A surface built largely from loops, with charged side chains lying among greasy ones, poses an awkward chemical problem: a binder has to cover the nonpolar atoms without stranding the charges, which are costly to remove from water. The site considered here was of that kind. It belonged to a type IV Mrr restriction endonuclease domain-containing protein from an Armatimonadota bacterium, and the binder was a helical miniprotein of 70 residues.

Target sequence: MFDLAEGKDYRVVGEPTSVEDARALAQHDRDEFQKWAIGLIPRARPYQDKKGKDTGIDGVLFFKDDLKDPKRALIQVKSGRVSVKDIRDFRGVLEREGATLGLFVTLEPPTRDMVQEAAQAGGYTTPLGNLRIPRLQIRTVEALLGGEGFAIPSAALLMGVAQAERVAATSEQKALEM

Starting binder: DRRRQRRVIREIRRAARAHGNEDLFPPYEAYVRANGDLTLEQLVEYERFNEAVYRRDPDFYQEVMEIRSQ

Co-folded model of the target and the binder:
């Protein structure tokens, strides 16, 4: 109880808190690095194909942006050198799976060509709130550690937008009745 | 789309049994049968329920979301 209550050593238990620590983990154990990196994304879970096939999917995030079934974001994590080919390959995975969003996590900075290729994947427009979300989003591990998350629709955000629209419509209706 | 709805309900029931979460099945059945016909208040209640399910058993939560997304 004494050592656990003080917060002493809780970060020493092998969980990276810096980019340097993340690189060391990636060099030592790529699978653990991938699981850790996915853990930086709220509610994301590591993915393992039931038959053990390499599907190009490292993690999955389910999100809800309407009153119907949940949708999928697929997650891919890269620790080594990255190029525009990695983004093209990930676009192919998204198309194969029919996934709504792709979330690409990279330890190394993306190239300009990668950013351009991700933008060419286009946007997804939410059914509620009419928000446009990039279909393929790239974040570095450094950005995620600094608090820059992915743009993921949530029911709470969309309910707030829907409520504001209802208030505006009601005000317009009252003005017309004057 | 009644065939898909029945399959989803059946699979969620099976998952609930497998995880020892049969008490969590009736709310999921109701939401699947509603098929998006929910008020904003009911959506808030559903989100609170899902949050509680995730805290209790994240593996079960994940499986339900996967079933519903198919």
């Amino acid at each position: 109880m004494f050592d656990l209550a003080e917060g002493k050593d809780y970060r020493v238990v092998g969980e990276p808190t810096s980019v340097e620590d993340a690189r060391a983990l990636a060099q030592h154990d790529r699978d653990e690095f991938q699981k850790w990196a996915i853990g930086l994304i709220p509610r994301a879970r590591p993915y393992q194909d039931k038959k053990g096939k390499d599907t190009g999917i490292d993690g999955v995030l389910f999100f809800k942006d309407d009153l119907k079934d949940p949708k999928r974001a697929l997650i891919q994590v890269k620790s080594g050198r990255v190029s525009v080919k990695d983004i093209r390959d990930f676009r192919g995975v998204l198309e194969r799976e029919g996934a709504t969003l792709g979330l690409f996590v990279t330890l190394e900075p993306p190239t300009r060509d990668m950013v351009q290729e991700a933008a060419q994947a286009g946007g997804y427009t939410t059914p509620l709130g009419n928000l446009r979300i990039p279909r393929l989003q790239i974040r570095t591990v450094e950005a995620l550690l600094g608090g820059e998350g992915f743009a993921i629709p949530s029911a709470a955000l969309l309910m707030g937008v829907a409520q504001a629209e209802r208030v505006a419509a009601t005000s317009e209706q009252k003005a017309l009745e004057m | 789309d009644r065939r898909r709805q029945r399959r989803v309900i059946r699979e969620i029931r099976r998952a609930a049994r497998a995880h020892g979460n049969e008490d969590l099945f009736p709310p999921y059945e109701a939401y699947v049968r509603a098929n998006g016909d929910l008020t904003l208040e009911q959506l808030v209640e559903y989100e609170r329920f899902n949050e509680a399910v995730y805290r209790r058993d994240p593996d079960f939560y994940q499986e339900v979301m996967e079933i519903r997304s198919q």

Nothing was measured experimentally, and all structures and binding effects were computational predictions. The starting binder could not be placed on the target with any certainty. Each mutant was made from, and compared with, the best design up to that point, called the parent.

## Mutant 1: L38M and S69I

The predicted interaction of the L38M/S69I mutant gained strength over the starting binder, and the pair was carried forward. The binder now had a defined position on the target. Its Ile69, in helix 4, lay against target Phe62, Lys71 and Arg72, while its Met38, in a loop, only grazed target Leu67. Replacing a small hydroxyl with a branched hydrocarbon plausibly suited the aromatic ring and the aliphatic stems of the basic residues, although neither substitution was tested alone.

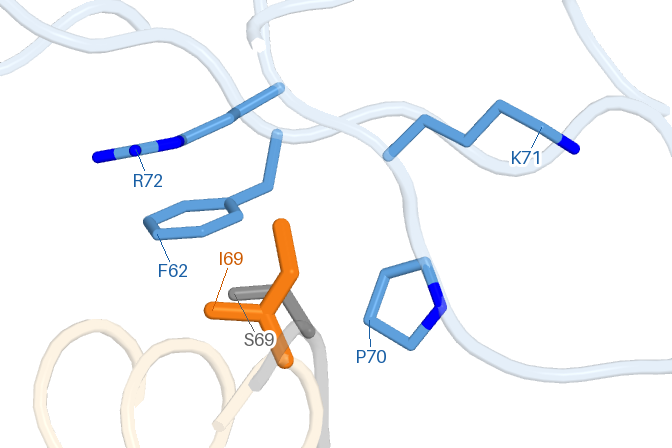
S69I beside target Phe62, Pro70, Lys71 and Arg72, with the old side chain in gray, the new one in orange and target residues in blue. The close-ups each come from a single predicted structure, whose polar contacts are dashed; the text counts only contacts that most of the models share.

## Mutant 2: M65L

M65L rendered the binder far less sticky toward the target in the prediction, and was discarded. Binder Met65, in helix 4, had rested against target Phe62 and Pro70, but with leucine no reliable binding mode emerged. Both residues are hydrophobic, so shape was the likely issue: the unbranched, flexible methionine may have fitted between the rings in a way that the shorter, forked leucine could not.

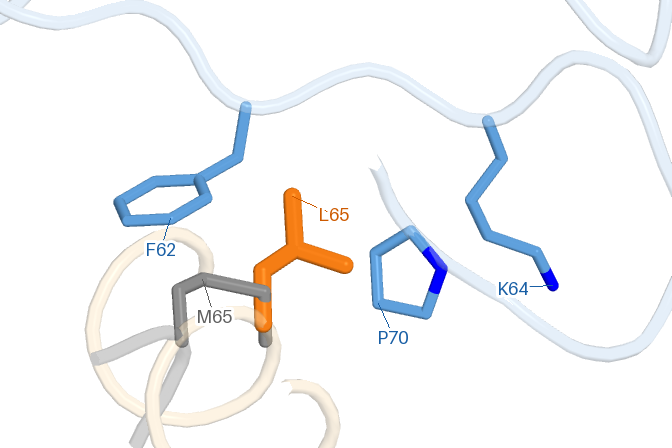
M65L with target Phe62, Lys64 and Pro70.

## Mutant 3: G36F

When G36F was introduced, the modelled complex was weaker, so the glycine stayed. In the parent, this binder loop residue formed a backbone-to-backbone hydrogen bond with target Leu67; the mutant's position on the target was uncertain. Glycine permits backbone angles that other residues find costly, and a phenyl ring may have distorted the loop or obstructed its close approach.

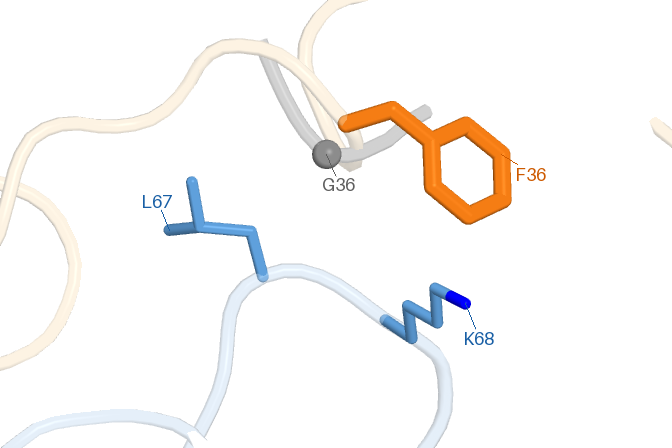
G36F near target Leu67 and Lys68.

## Mutant 4: Y54D

With Y54D, the computed complex seemed more loosely bound, and the substitution was dropped. Binder Tyr54, in helix 3, had leaned on target Arg43 and Arg45, whereas the aspartate mutant could not be docked convincingly. An acid might seem a natural partner for arginines, but aspartate is short and is poor at supporting a helix. The broad tyrosine ring probably offered a surface that charge alone could not replace.

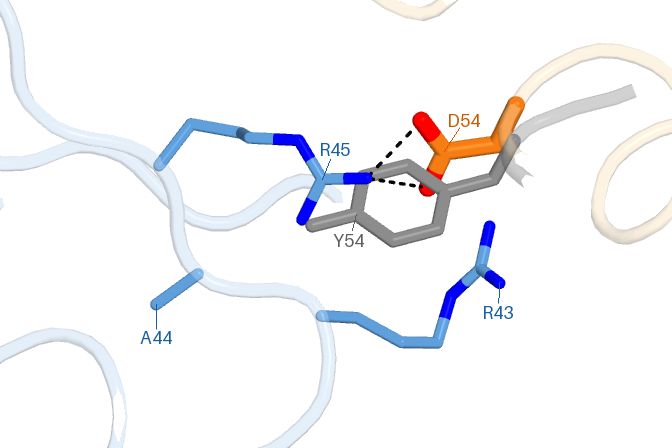
Y54D with target Arg43, Ala44 and Arg45.

## Mutant 5: Q62F

The Q62F mutant made a stronger predicted interaction than the parent and took its place. Binder Gln62, in helix 4, had touched target Arg45 and Phe62. The new phenylalanine kept both neighbours and reached target Val60, suggesting that an aromatic ring covered this partly nonpolar patch better than an amide. Binder Tyr61 also gained a hydrogen bond to target Arg43. These changes evidently outweighed the loss of the Gly36 backbone bond and of the contacts from binder Tyr54 and Pro58 to target Arg45.

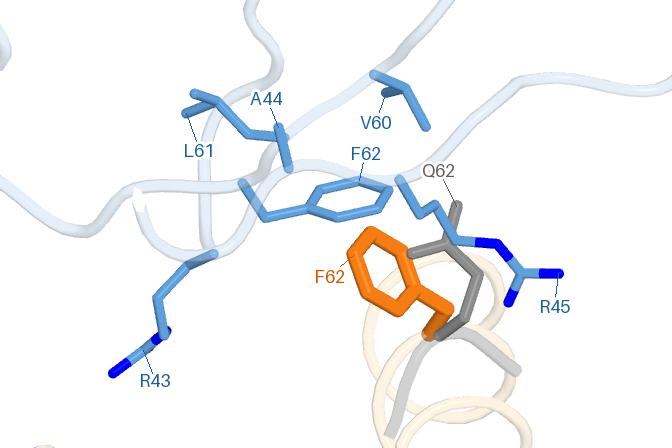
Q62F among target Arg43, Arg45, Val60 and Phe62.

## Mutant 6: R68Q

R68Q left the binder about as sticky as before in the prediction, and the parent was retained. Binder Arg68, in helix 4, had formed a salt bridge with target Asp69 but also sat close to the like charge of target Lys64. Glutamine removed both the attraction and the repulsion, which may have cancelled, and preserved the contact with target Pro70. Elsewhere, binder Leu43, Val44 and Glu47 lost touch with target Ala155, and Leu43 met target Leu158 instead.

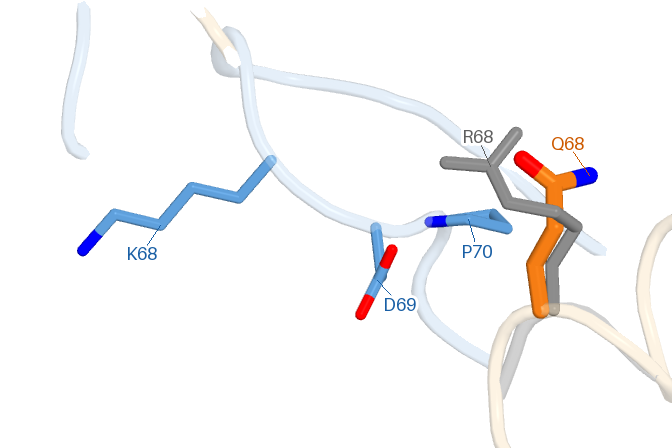
R68Q with target Lys68, Asp69 and Pro70.

## Mutant 7: E22D, Y46I, R68Q and I69V

When E22D, Y46I, R68Q and I69V were introduced together, the predicted complex was tighter, and all four entered the parent. The contacts did not explain the gain. Binder position 22, in helix 2, made no lasting contact, and position 46, in helix 3, brushed target Lys64 with either side chain. Val69 met the same target Phe62, Pro70 and Arg72 as Ile69, while binder Phe62 lost target Val60. Gln68 again gave up the charge interactions and kept target Pro70. As R68Q had been neutral alone, the benefit presumably involved the other substitutions.

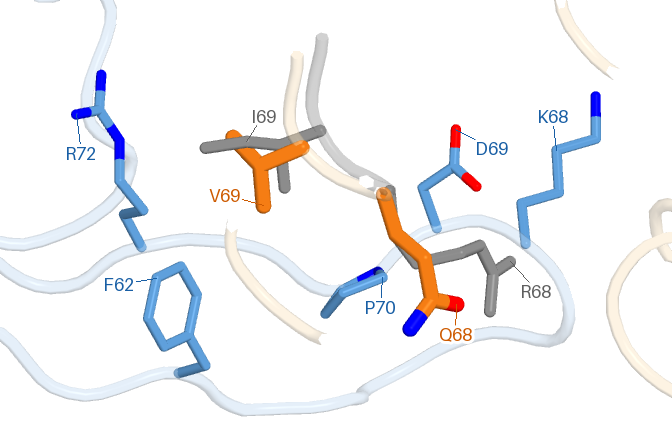
I69V and R68Q with target Phe62, Asp69, Pro70 and Arg72.

## Mutant 8: I46W and M65W

With I46W and M65W, the modelled complex seemed less tightly held, and neither was kept. Binder Trp46 lost the faint contact with target Lys64, while Trp65 added target Phe63 and Lys64 to the methionine's neighbours. Helix 3 picked up contacts with target Ser154, Leu158 and Met159. However, the salt bridge from binder Arg4 to target Asp69 disappeared, as did the Tyr61 hydrogen bond and the contact of binder Glu47 with target Lys64. The added bulk may have displaced polar partners, though neither tryptophan could be singled out.

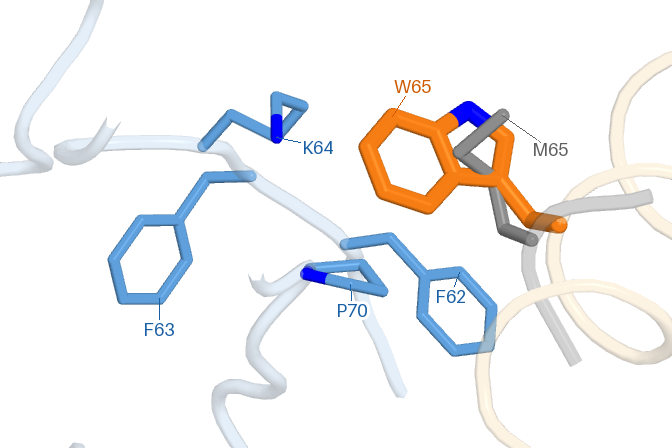
M65W against target Phe62, Phe63, Lys64 and Pro70.

## Mutant 9: Q68Y

The computed interaction lost strength with Q68Y, so glutamine remained. Both side chains lay against target Pro70, and the contacts offered no clear reason for the difference. Aromatic rings often stack well on proline, but here the ring found no additional partner. Since arginine and glutamine had performed alike, this position may have preferred a flexible polar side chain.

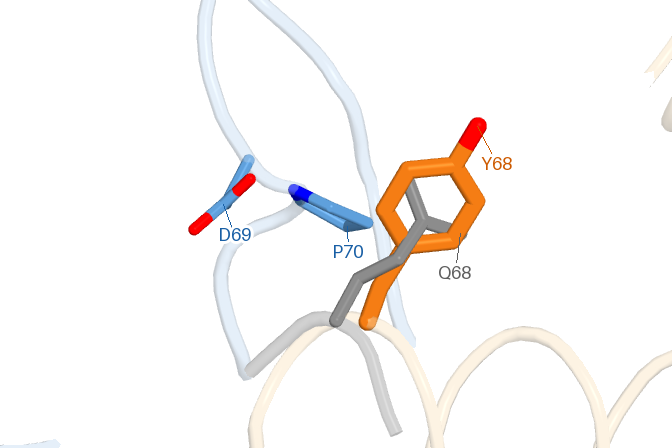
Q68Y beside target Asp69 and Pro70.

## Mutant 10: N35R, L40A, Y61M and Q68K

N35R, L40A, Y61M and Q68K together made the binder much less sticky in the prediction, and the set was discarded. In the binder loop, Arg35 traded a slight touch on target Leu67 for a salt bridge with target Asp69, while Lys68 kept target Pro70. Binder Leu40, in helix 3, had covered target Met159 and Ala162, but alanine scarcely reached Met159. Met61 lost both the hydrogen bond and the packing of Tyr61 with target Arg43. The new salt bridge and a few minor contacts apparently could not repay these losses, whose separate costs remained unknown.

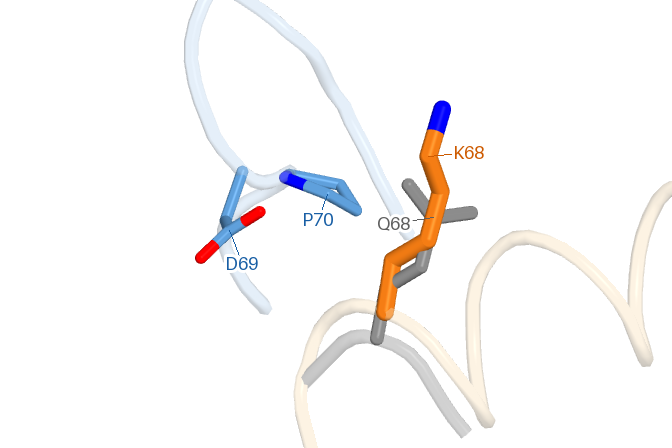
Q68K beside target Asp69 and Pro70.

## Mutant 11: E47I, Y61L, E66R and Q68T

When E47I, Y61L, E66R and Q68T were introduced, the predicted complex was far weaker, and the parent stood. No dependable arrangement was found for the mutant. In the parent, binder Glu47 had met target Lys64 and Ala155, Tyr61 had hydrogen-bonded to target Arg43, and Glu66 and Gln68 had touched target Phe62 and Pro70, respectively. Removing two acids and adding an arginine may have been unfavourable near the target's basic residues, but any of the substitutions could have contributed.

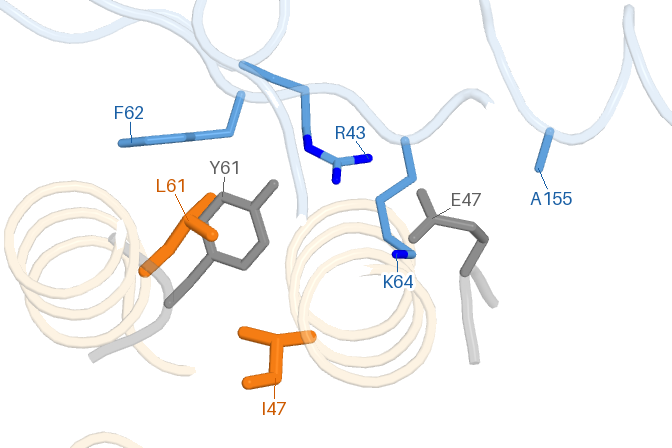
E47I and Y61L, laid onto the parent's pose, with target Arg43, Phe62, Lys64 and Ala155.

## Mutant 12: V69M

With V69M, the modelled complex seemed looser, and valine was kept. Methionine at this helix 4 position touched the same target Phe62, Pro70 and Arg72, so the contacts alone did not account for the decline. A compact, beta-branched residue such as valine or isoleucine may have covered the patch with less loss of side-chain freedom.

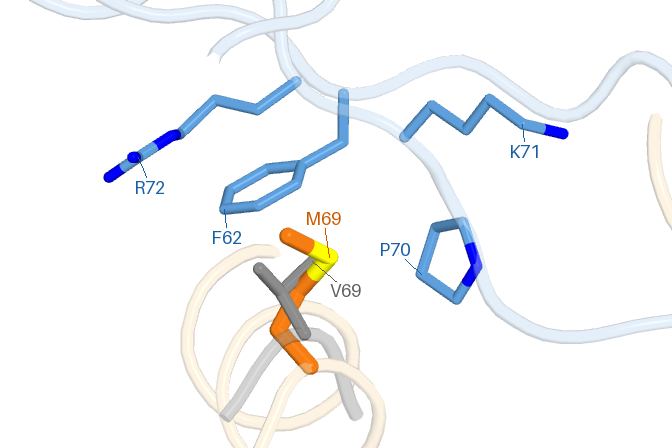
V69M with target Phe62, Pro70, Lys71 and Arg72.

## Mutant 13: Y31V, T39V, L43T and V69I

The mutant carrying Y31V, T39V, L43T and V69I lost a great deal of predicted strength and was dropped. Its placement was too uncertain to interpret. Binder Tyr31, in helix 2, had hydrogen-bonded to target Lys64 and to the backbone of target Lys68, which valine's side chain could not do. Binder Leu43 had rested on target Leu67, and Thr39 had skimmed it. Because earlier parents had accommodated Ile69 beside target Phe62, the other substitutions were likelier causes.

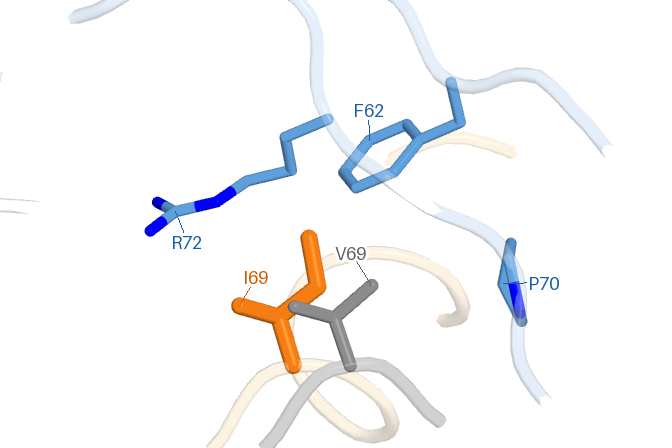
V69I, laid onto the parent's pose, with target Phe62, Pro70 and Arg72.

## Mutant 14: P27R

P27R rendered the binder far stickier in the prediction, and this mutant became the parent. Neither residue at this helix 2 position made a persistent target contact, yet the binder shifted. Binder Ala34 gained target Leu67, and Met38 gained target Asp65 and Asp66. Meanwhile, binder Leu43, Glu47 and Val69 parted from target Leu67, Lys64 and Arg72, respectively. The effect was presumably indirect: proline lacks the backbone NH used in helical hydrogen bonding, and replacing it may have let helix 2 and the following loop settle differently.

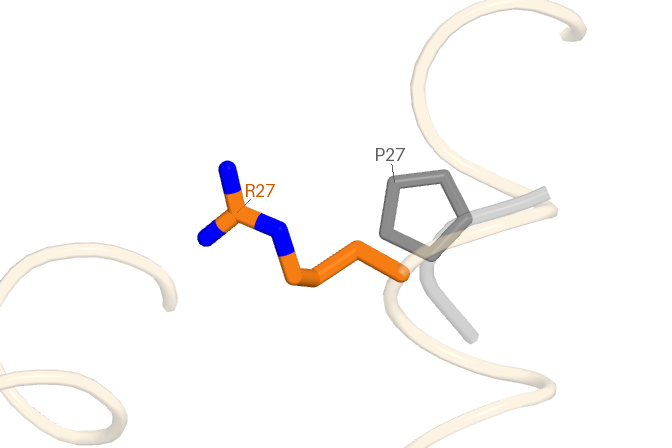
P27R, with no target residue close enough to be drawn.

## Mutant 15: E47L

When E47L was introduced, the computed complex was much weaker, so glutamate stayed. Binder Glu47, in helix 3, had lain against target Ser154 and Ala155 and hydrogen-bonded to the Ala155 backbone. Leucine touched target Lys64 and Ala155, but its side chain could not make that bond. The binder moved, losing the Ala34 and Met38 contacts that had arrived with P27R. The carboxylate therefore appeared to help fix the orientation of the whole binder.

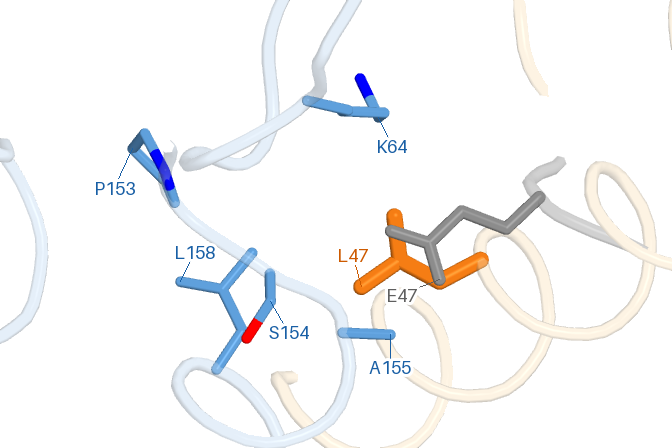
E47L among target Lys64, Ser154, Ala155 and Leu158.

## Mutant 16: E47G, Y61F, M65Q and E66N

With E47G, Y61F, M65Q and E66N, the predicted complex seemed far more loosely bound, and none was adopted. The mutant had no trustworthy binding mode. Glycine removed the side chain that had bonded to target Ala155, and glutamine put a polar group where binder Met65 had met target Phe62 and Pro70. Binder Glu66 had also touched target Phe62, while Tyr61 by then only grazed target Arg43 and Phe62. Positions 47 and 65 were plausible causes, as each had proved sensitive alone.

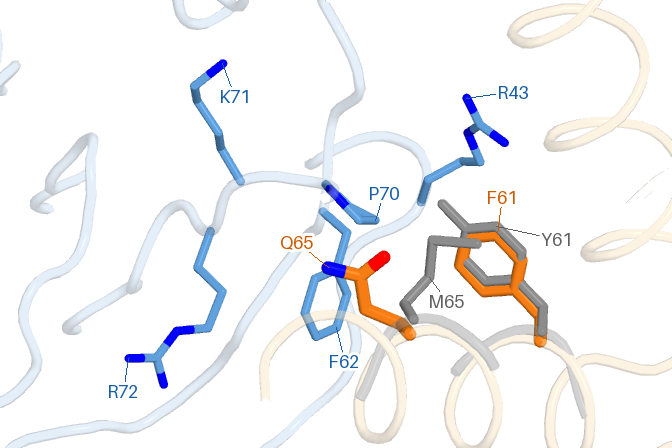
M65Q and Y61F, laid onto the parent's pose, with target Arg43, Phe62 and Pro70.

## What the predictions favored

The best design overall was mutant 14, which carried E22D, P27R, L38M, Y46I, Q62F, R68Q and S69V relative to the start. It had a confidently modelled interface and was predicted to bind far better than the starting binder.

Final binder: DRRRQRRVIREIRRAARAHGNDDLFPRYEAYVRANGDMTLEQLVEIERFNEAVYRRDPDFYFEVMEIQVQ

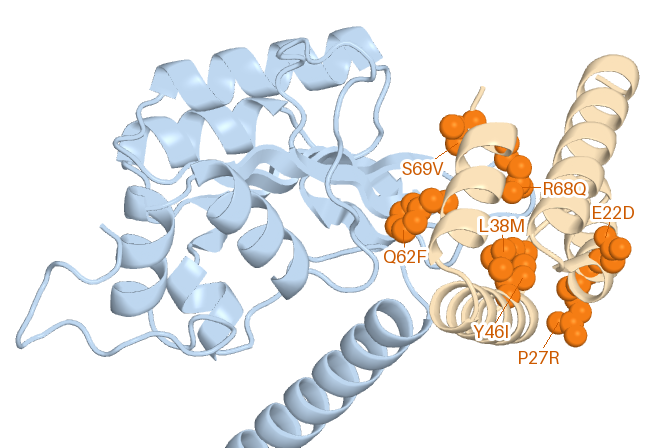
The final complex, with the target in pale blue, the binder in pale orange and side chains that differ from the start as orange spheres.

The predictions favored nonpolar cover for target Phe62 and Pro70, supplied by helix 4 of the binder: an aromatic ring at 62, a flexible methionine at 65 and a compact branched residue at 69. Binder Leu40 and Leu43 covered a second patch around target Leu128 and Ala155, while Ala34, Met38 and Gln42 met target Leu67.

Polar partners completed the modelled interface. Binder Glu47 bonded to the backbone of target Ala155, and binder Arg4, Glu51 and Asp59 formed salt bridges with target Asp69, Arg43 and Arg45, respectively, although those pairs were never varied. The predictions also preferred tyrosine at binder position 54, glycine at 36, glutamine or arginine at 68, and arginine over proline at 27, away from the target. They disfavored leucine at 47 or 65, phenylalanine at 36, aspartate at 54, tyrosine at 68 and methionine at 69, as well as combinations that added bulk or a salt bridge while sacrificing established hydrogen bonds and packing.